The starting design was a 113-residue nanobody, modelled against a helix and nearby loops of a bacterial DUF6883 domain-containing protein. All structures and binding effects here were computed, and none was measured.

Target: MILPRSAEAVIDLTKLCDYCLNSEHPRGKHKARVFESSIGMTADHAEELSALILDGIRLGECYAGVEDMYGIRYFVDFTLHFREAAAEIRTAWIVRKSEGFPRLTTCYLK

Starting nanobody: DVQLQASGGGSVQAGGSLRLSCVASQNIFSKYASGWYRQVPGSQRERVALIGKKSINYAGSVEGRFTISRDNAKNSIYLQMNNLKPEDSAVYYCRAVGYRQYWGQGTQVTVSS

Structure prediction before any mutation:
Amino acid sequence: MILPRSAEAVIDLTKLCDYCLNSEHPRGKHKARVFESSIGMTADHAEELSALILDGIRLGECYAGVEDMYGIRYFVDFTLHFREAAAEIRTAWIVRKSEGFPRLTTCYLK
Amino acid sequence: DVQLQASGGGSVQAGGSLRLSCVASQNIFSKYASGWYRQVPGSQRERVALIGKKSINYAGSVEGRFTISRDNAKNSIYLQMNNLKPEDSAVYYCRAVGYRQYWGQGTQVTVSS
């Protein structure tokens, strides 16, 4: 399936530069280090990662997750190309009942 | 709200050059990833070039022939297209990605053999 309302998806850049790509983050550091070691992507590339994710989720395989009182969660997986490298990325999303559009919760290379 | 205006398209013979321009109504290109996309009828829009704070990425089919650049003082990005081929014919759109996505209206590029 395709992520519902994927064209309206939003990404908070601080989620990327302060967490997903932050090699010093207490919970995210191991995943951030994989971005750098696998494809050379660091927090300096947060804007590019955001654009690449928004492109990839338009075609990527979407898996519905848990629905709770806050909304429905989804995963979208796709091949991320950066410079000469490629890796499989998992992106996690929430569609909050109050918003209706997908909002990125996290991402990491598989 | 942010408006993007693309221009510079036209008709050209294969091997020729064109320069596309995209101007923003606000200063966004200094902060946000920006790029050029193209679409032929019946196909999905494809990424041509992406410029971020510290790097530039090109589609393989245009690398070495196209150059994206940014002029923050003019709130503009550009696409210099050299050695154009008939398969480069498409509507070209500029894009900026911040909290929201912003798209230009598109400019037609037609390359005849």

Numbering is sequential along each chain, not by an antibody scheme. The nanobody's framework R47 and CDR3 R95 formed salt bridges with target D55, to which framework Y37 hydrogen-bonded. In CDR2, K53 and K54 paired with target E47 and D44, while L50 lay against target E48, A51 and L52. CDR3's Q101 reached the backbone of target A7. A script chose the edits, each time working from the best design so far, the baseline.

## Variant 1

L50→K, G52→T and K54→R together scored far below the baseline. No reliable pose emerged. The edits put a charge where leucine had covered target A51 and L52, added bulk near target E48 and altered the partner of target D44; their effects could not be separated.

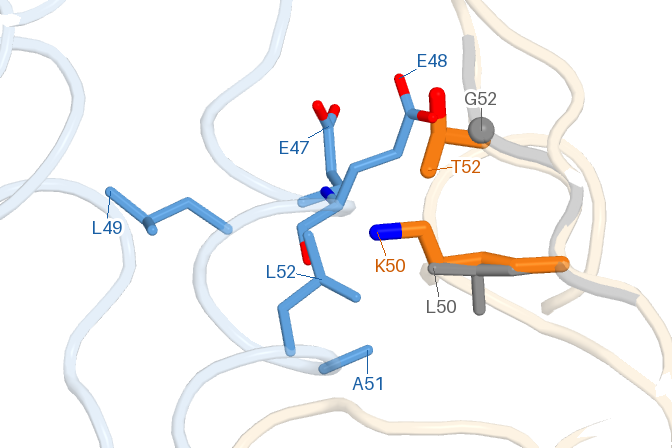
L50→K and G52→T overlaid on the earlier pose near target E48, A51 and L52, with old side chains gray, new ones orange and target residues blue. Throughout, dashed lines are the polar contacts of just the one model drawn; the description keeps to bonds found in a majority of the models.

## Variant 2

With G52→F and R95→I, predicted affinity decreased sharply. The placement became uncertain. Isoleucine could not keep the salt bridge to target D55, and a ring may not have fitted where glycine had grazed target E48.

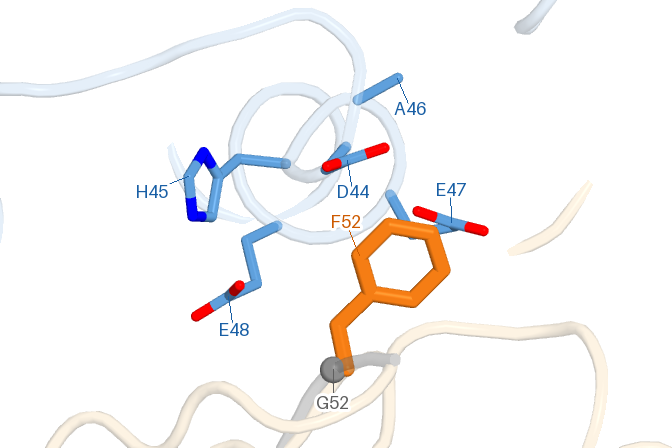
G52→F overlaid on the earlier pose near target E47 and E48.

## Variant 3

L50→Y, S55→T and R95→M brought a large predicted loss. The model could not settle on a pose. Methionine removed a positive charge facing target D55, while the CDR2 edits may have crowded target E48, which serine had hydrogen-bonded.

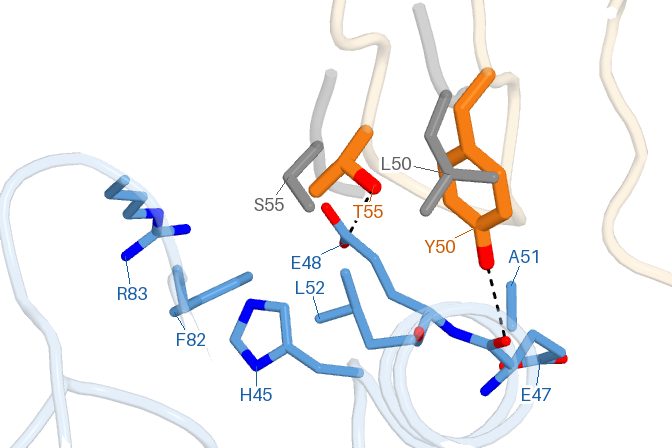
L50→Y and S55→T beside target E48, A51 and L52.

## Variant 4

The variant with L50→I and Q101→R was expected to be a much weaker binder. It had no dependable pose. Isoleucine branches closer to the backbone than leucine, possibly spoiling the fit on the helix, and arginine may not have reproduced glutamine's contacts with target A7 and L54.

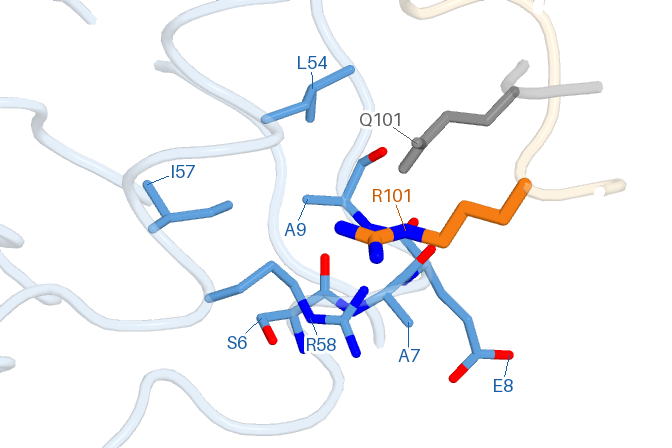
Q101→R overlaid on the earlier pose near target A7, L54 and R58.

## Variant 5

K54→E, I56→Y and Q101→S scored far below the baseline. With no trustworthy pose, one plausible cause was repulsion where the lysine had paired with target D44. Serine also shortened the reach toward target A7, and tyrosine enlarged a residue that had only brushed the target.

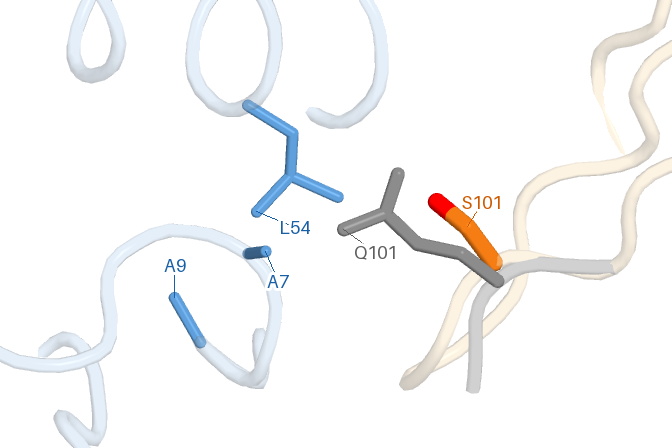
Q101→S overlaid on the earlier pose near target A7 and L54.

## Variant 6

Predicted affinity increased with N57→M in CDR2. Asparagine had hydrogen-bonded to target E48 and the R83 backbone. Methionine gave up those bonds, stayed against target F82 and added contact with L52, while binder S55 gained a backbone hydrogen bond to target E48. Covering that nonpolar patch probably outweighed the lost polar contacts. This became the baseline.

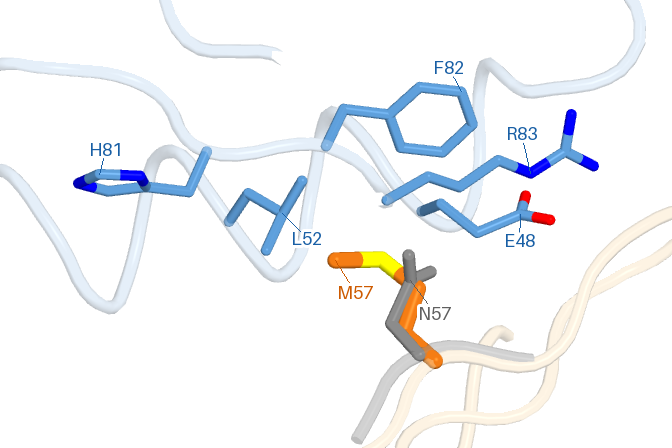
N57→M beside target E48, L52, F82 and R83.

## Variant 7

S55→F gave a predicted loss. The ring rested on target E47 and E48, replacing serine's hydrogen bonds to E48. New contacts formed elsewhere, but binder L50, K54 and M57 lost their packing on target A51, D44 and F82, respectively. This acidic spot may have preferred a side chain able to hydrogen-bond.

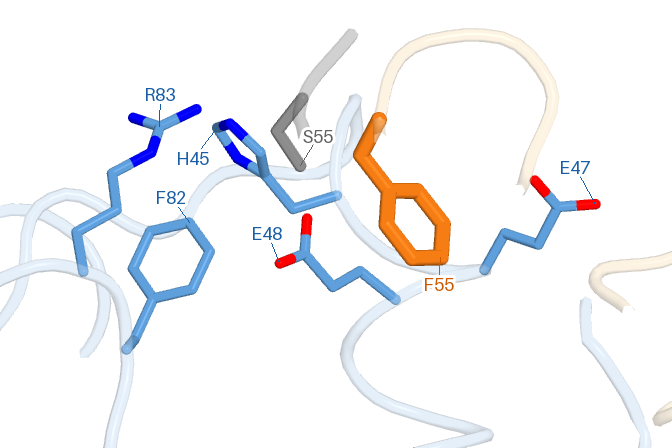
S55→F beside target E47 and E48.

## Variant 8

For K53→R, V97→Y and Q101→D, the predicted loss was large. No convincing pose remained. Arginine kept the charge near target E47, but tyrosine was much bulkier than the valine on target A51, and aspartate brought a charge beside target L54.

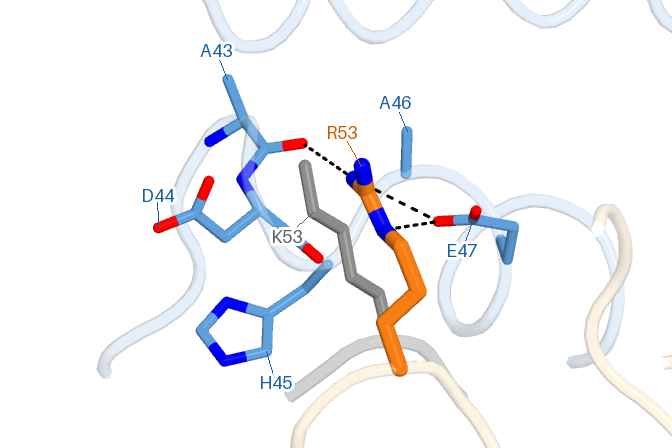
K53→R near target D44 and E47.

## Variant 9

G52→Q, Y99→F and Q101→L lowered predicted affinity steeply. The pose was unresolved. Binder Y99 had lain on target V10 and hydrogen-bonded to target R103. Losing its hydroxyl, losing glutamine's amide or filling the space beside the glycine could each have contributed.

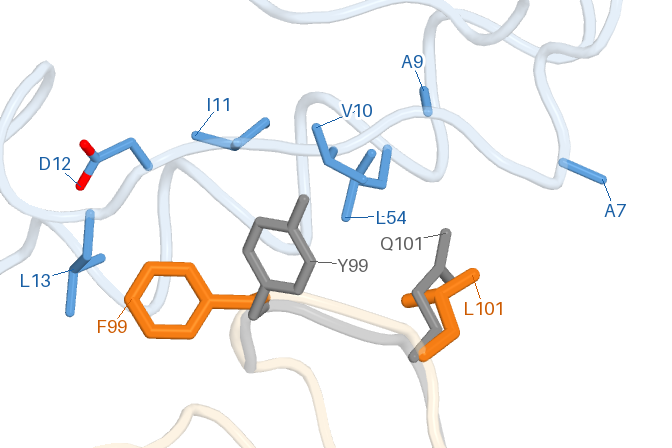
Y99→F and Q101→L overlaid on the earlier pose near target A7, V10 and L54.

## Variant 10

S55→N left predicted affinity about unchanged. Asparagine kept a hydrogen bond to target E48, packed against it and reached the target's D44 backbone, while serine's backbone bond to E48 disappeared. The exchange appeared even, and serine stayed.

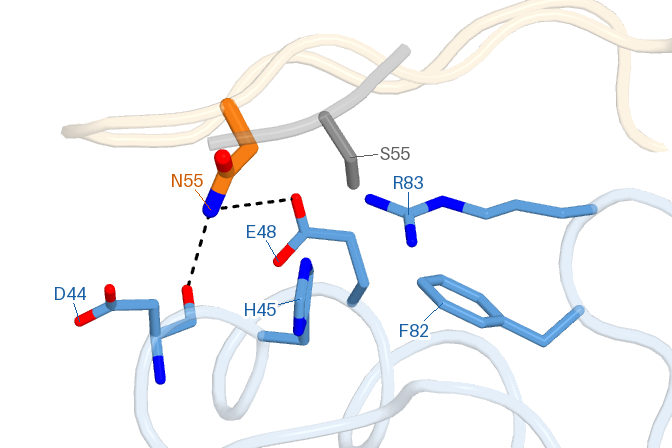
S55→N beside target D44 and E48.

## Variant 11

Combining K53→Y with G98→F produced a design that scored far below the baseline. It could not be placed reliably. Tyrosine removed a positive charge near target E47, and phenylalanine may have stiffened or crowded CDR3 where glycine had skimmed target I11.

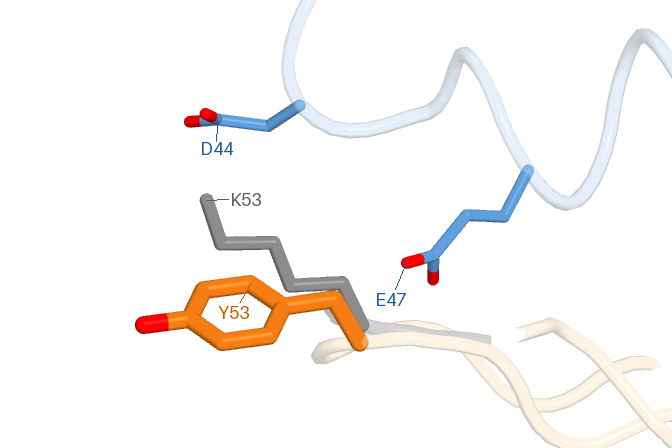
K53→Y overlaid on the earlier pose near target D44 and E47.

## Variant 12

S55→H with R95→K scored above the baseline. Histidine traded serine's hydrogen bonds for packing on target H45 and E48, and lysine preserved the salt bridge to target D55. Binder M57 gained contact with target E48, while binder V97 left target A51. A polar ring may have suited this spot better than phenylalanine, though neither edit was tested alone. Both were carried forward.

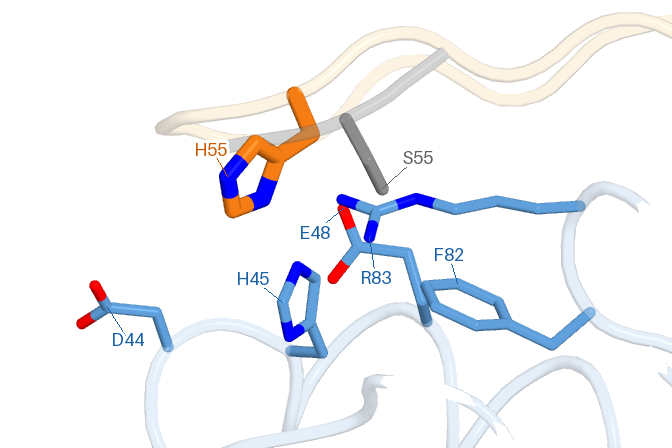
S55→H beside target H45 and E48.

## Variant 13

A33→V, K95→R and Q101→D yielded a much weaker predicted binder. Its pose was uncertain. Arginine had already paired with target D55 in earlier baselines, so suspicion fell more on CDR1's branched valine against target E47, or on aspartate replacing glutamine's bond to the target's A7 backbone.

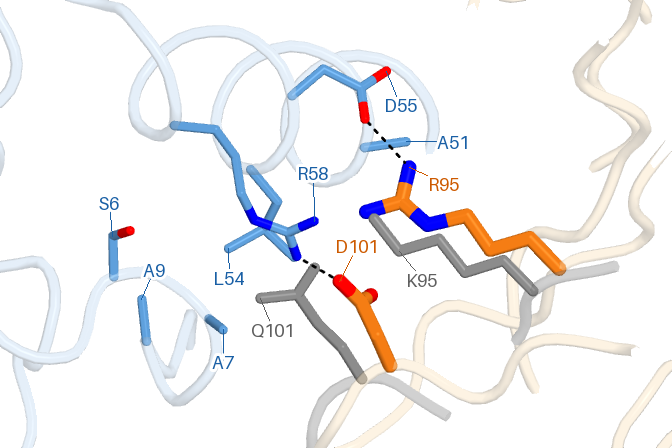
Q101→D and K95→R near target A7, L54 and D55.

## Variant 14

Predicted affinity fell a long way with L50→F, G52→V and Y99→D. The model found no firm placement. The first two edits added bulk against the helix, and the third removed the ring that had covered target V10.

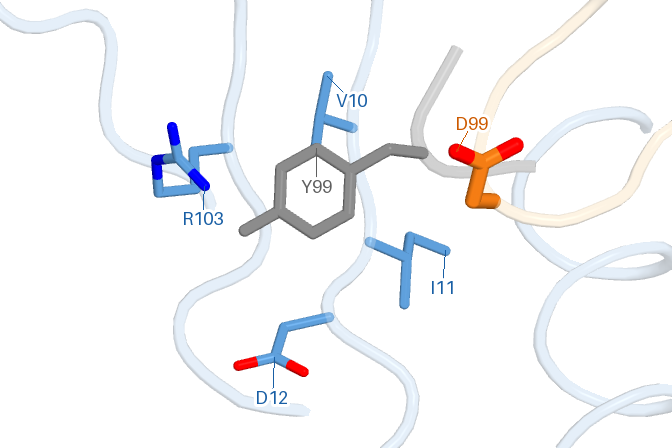
Y99→D near target V10 and R103.

## Variant 15

A33→L, Y99→F and Q101→V gave a predicted gain. The pose shifted. Leucine only grazed target E47 and S50, phenylalanine left target V10 and bonded to target R103 through its backbone, and valine lay on target E8 instead of contacting A7 and L54.

Binder Y37 lost target D55, but binder K54 and H55 gained backbone hydrogen bonds to target E47, and binder Q44 moved from target L59 to the R58 backbone. The gain may have come from this reseating, with no single edit isolated. All three entered the baseline.

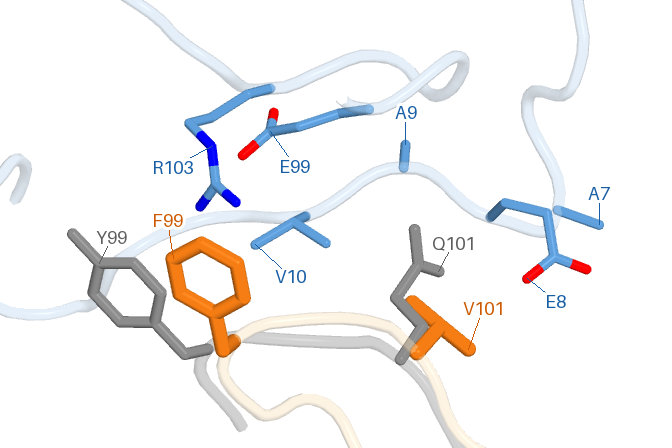
Q101→V and Y99→F near target E8, V10 and R103, with the old binder overlaid on the new pose.

## Variant 16

L33→P, V97→F and F99→I scored far below the baseline. No secure pose was found. Proline may have distorted CDR1, phenylalanine may have crowded target V10, I11 and L54, and isoleucine may have disturbed the backbone bond to target R103.

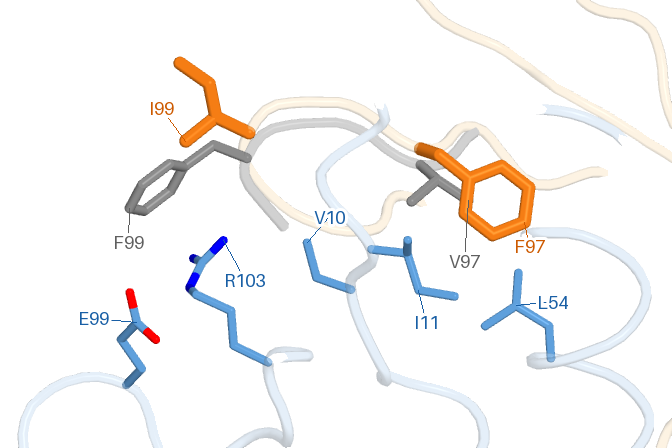
V97→F and F99→I overlaid on the earlier pose near target V10, L54 and R103.

## Variant 17

On its own, L33→R caused a large predicted loss. The complex no longer had a credible pose. Leucine's light contact with target E47 and S50 did not explain this, though a long, charged side chain may have fitted poorly despite the nearby glutamate.

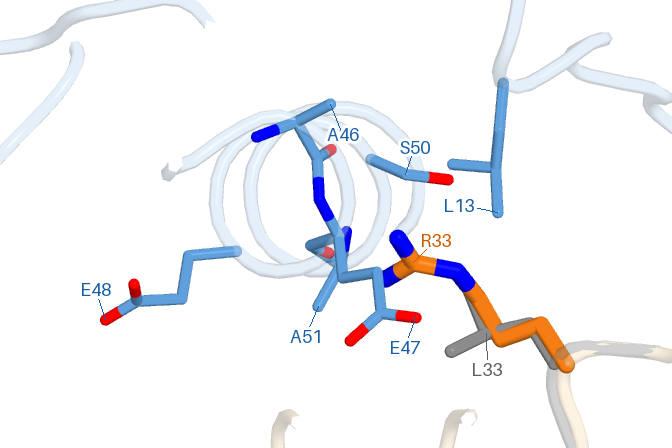
L33→R overlaid on the earlier pose near target E47 and S50.

## Variant 18

L50→W was expected to make a far weaker binder. Tryptophan sat on target A51 as leucine had, and binder L33 and V97 gained packing. However, binder Q44 and W103 lost hydrogen bonds to the backbone of target R58 and A7, and binder M57 left target E47. The large ring probably disturbed the seating of the whole nanobody.

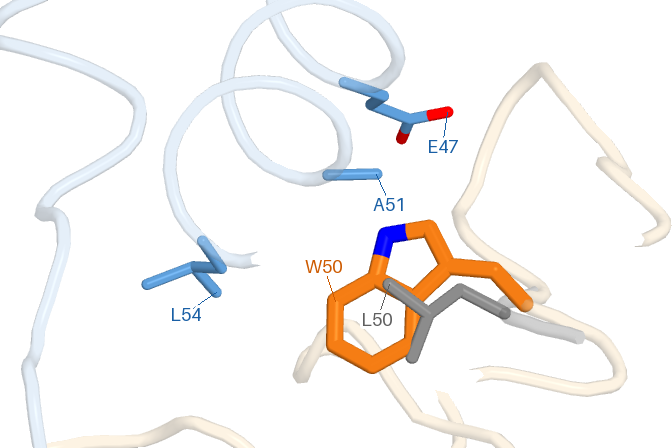
L50→W beside target E47, A51 and L54.

## What the predictions favored

The best design was variant 15, carrying A33→L, S55→H, N57→M, R95→K, Y99→F and Q101→V. It scored far above the start, and its interface was predicted with confidence.

Final nanobody: DVQLQASGGGSVQAGGSLRLSCVASQNIFSKYLSGWYRQVPGSQRERVALIGKKHIMYAGSVEGRFTISRDNAKNSIYLQMNNLKPEDSAVYYCKAVGFRVYWGQGTQVTVSS

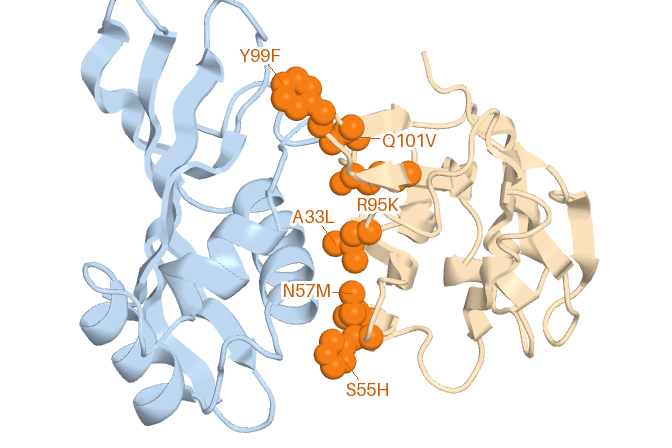
The final complex, with the target pale blue, the binder pale orange and side chains that differ from the start as orange spheres.

The predictions favored positive charges facing the target's acids, with binder R47 on target D55 and binder K54 on target D44. Binder position 95 was basic in every baseline, although its salt bridge was absent from the final pose. Along the helix, they favored leucine at binder position 50 and flexible, nonpolar methionine at 57, both over target A51. Polar residues were tolerated at binder position 55, with histidine in the best design, and the backbone of binder residues 53–55 hydrogen-bonded to target E47.

At the edges, binder Q44 held target R58, while binder F99, R100, V101 and W103 met target R103, F101, E8 and A7. The clearest edits to avoid, each tested alone, were L50→W, L33→R and S55→F. Replacing binder G52, putting a ring at binder position 97 or placing an acid at 54, 99 or 101 also accompanied large predicted losses, but only alongside other edits.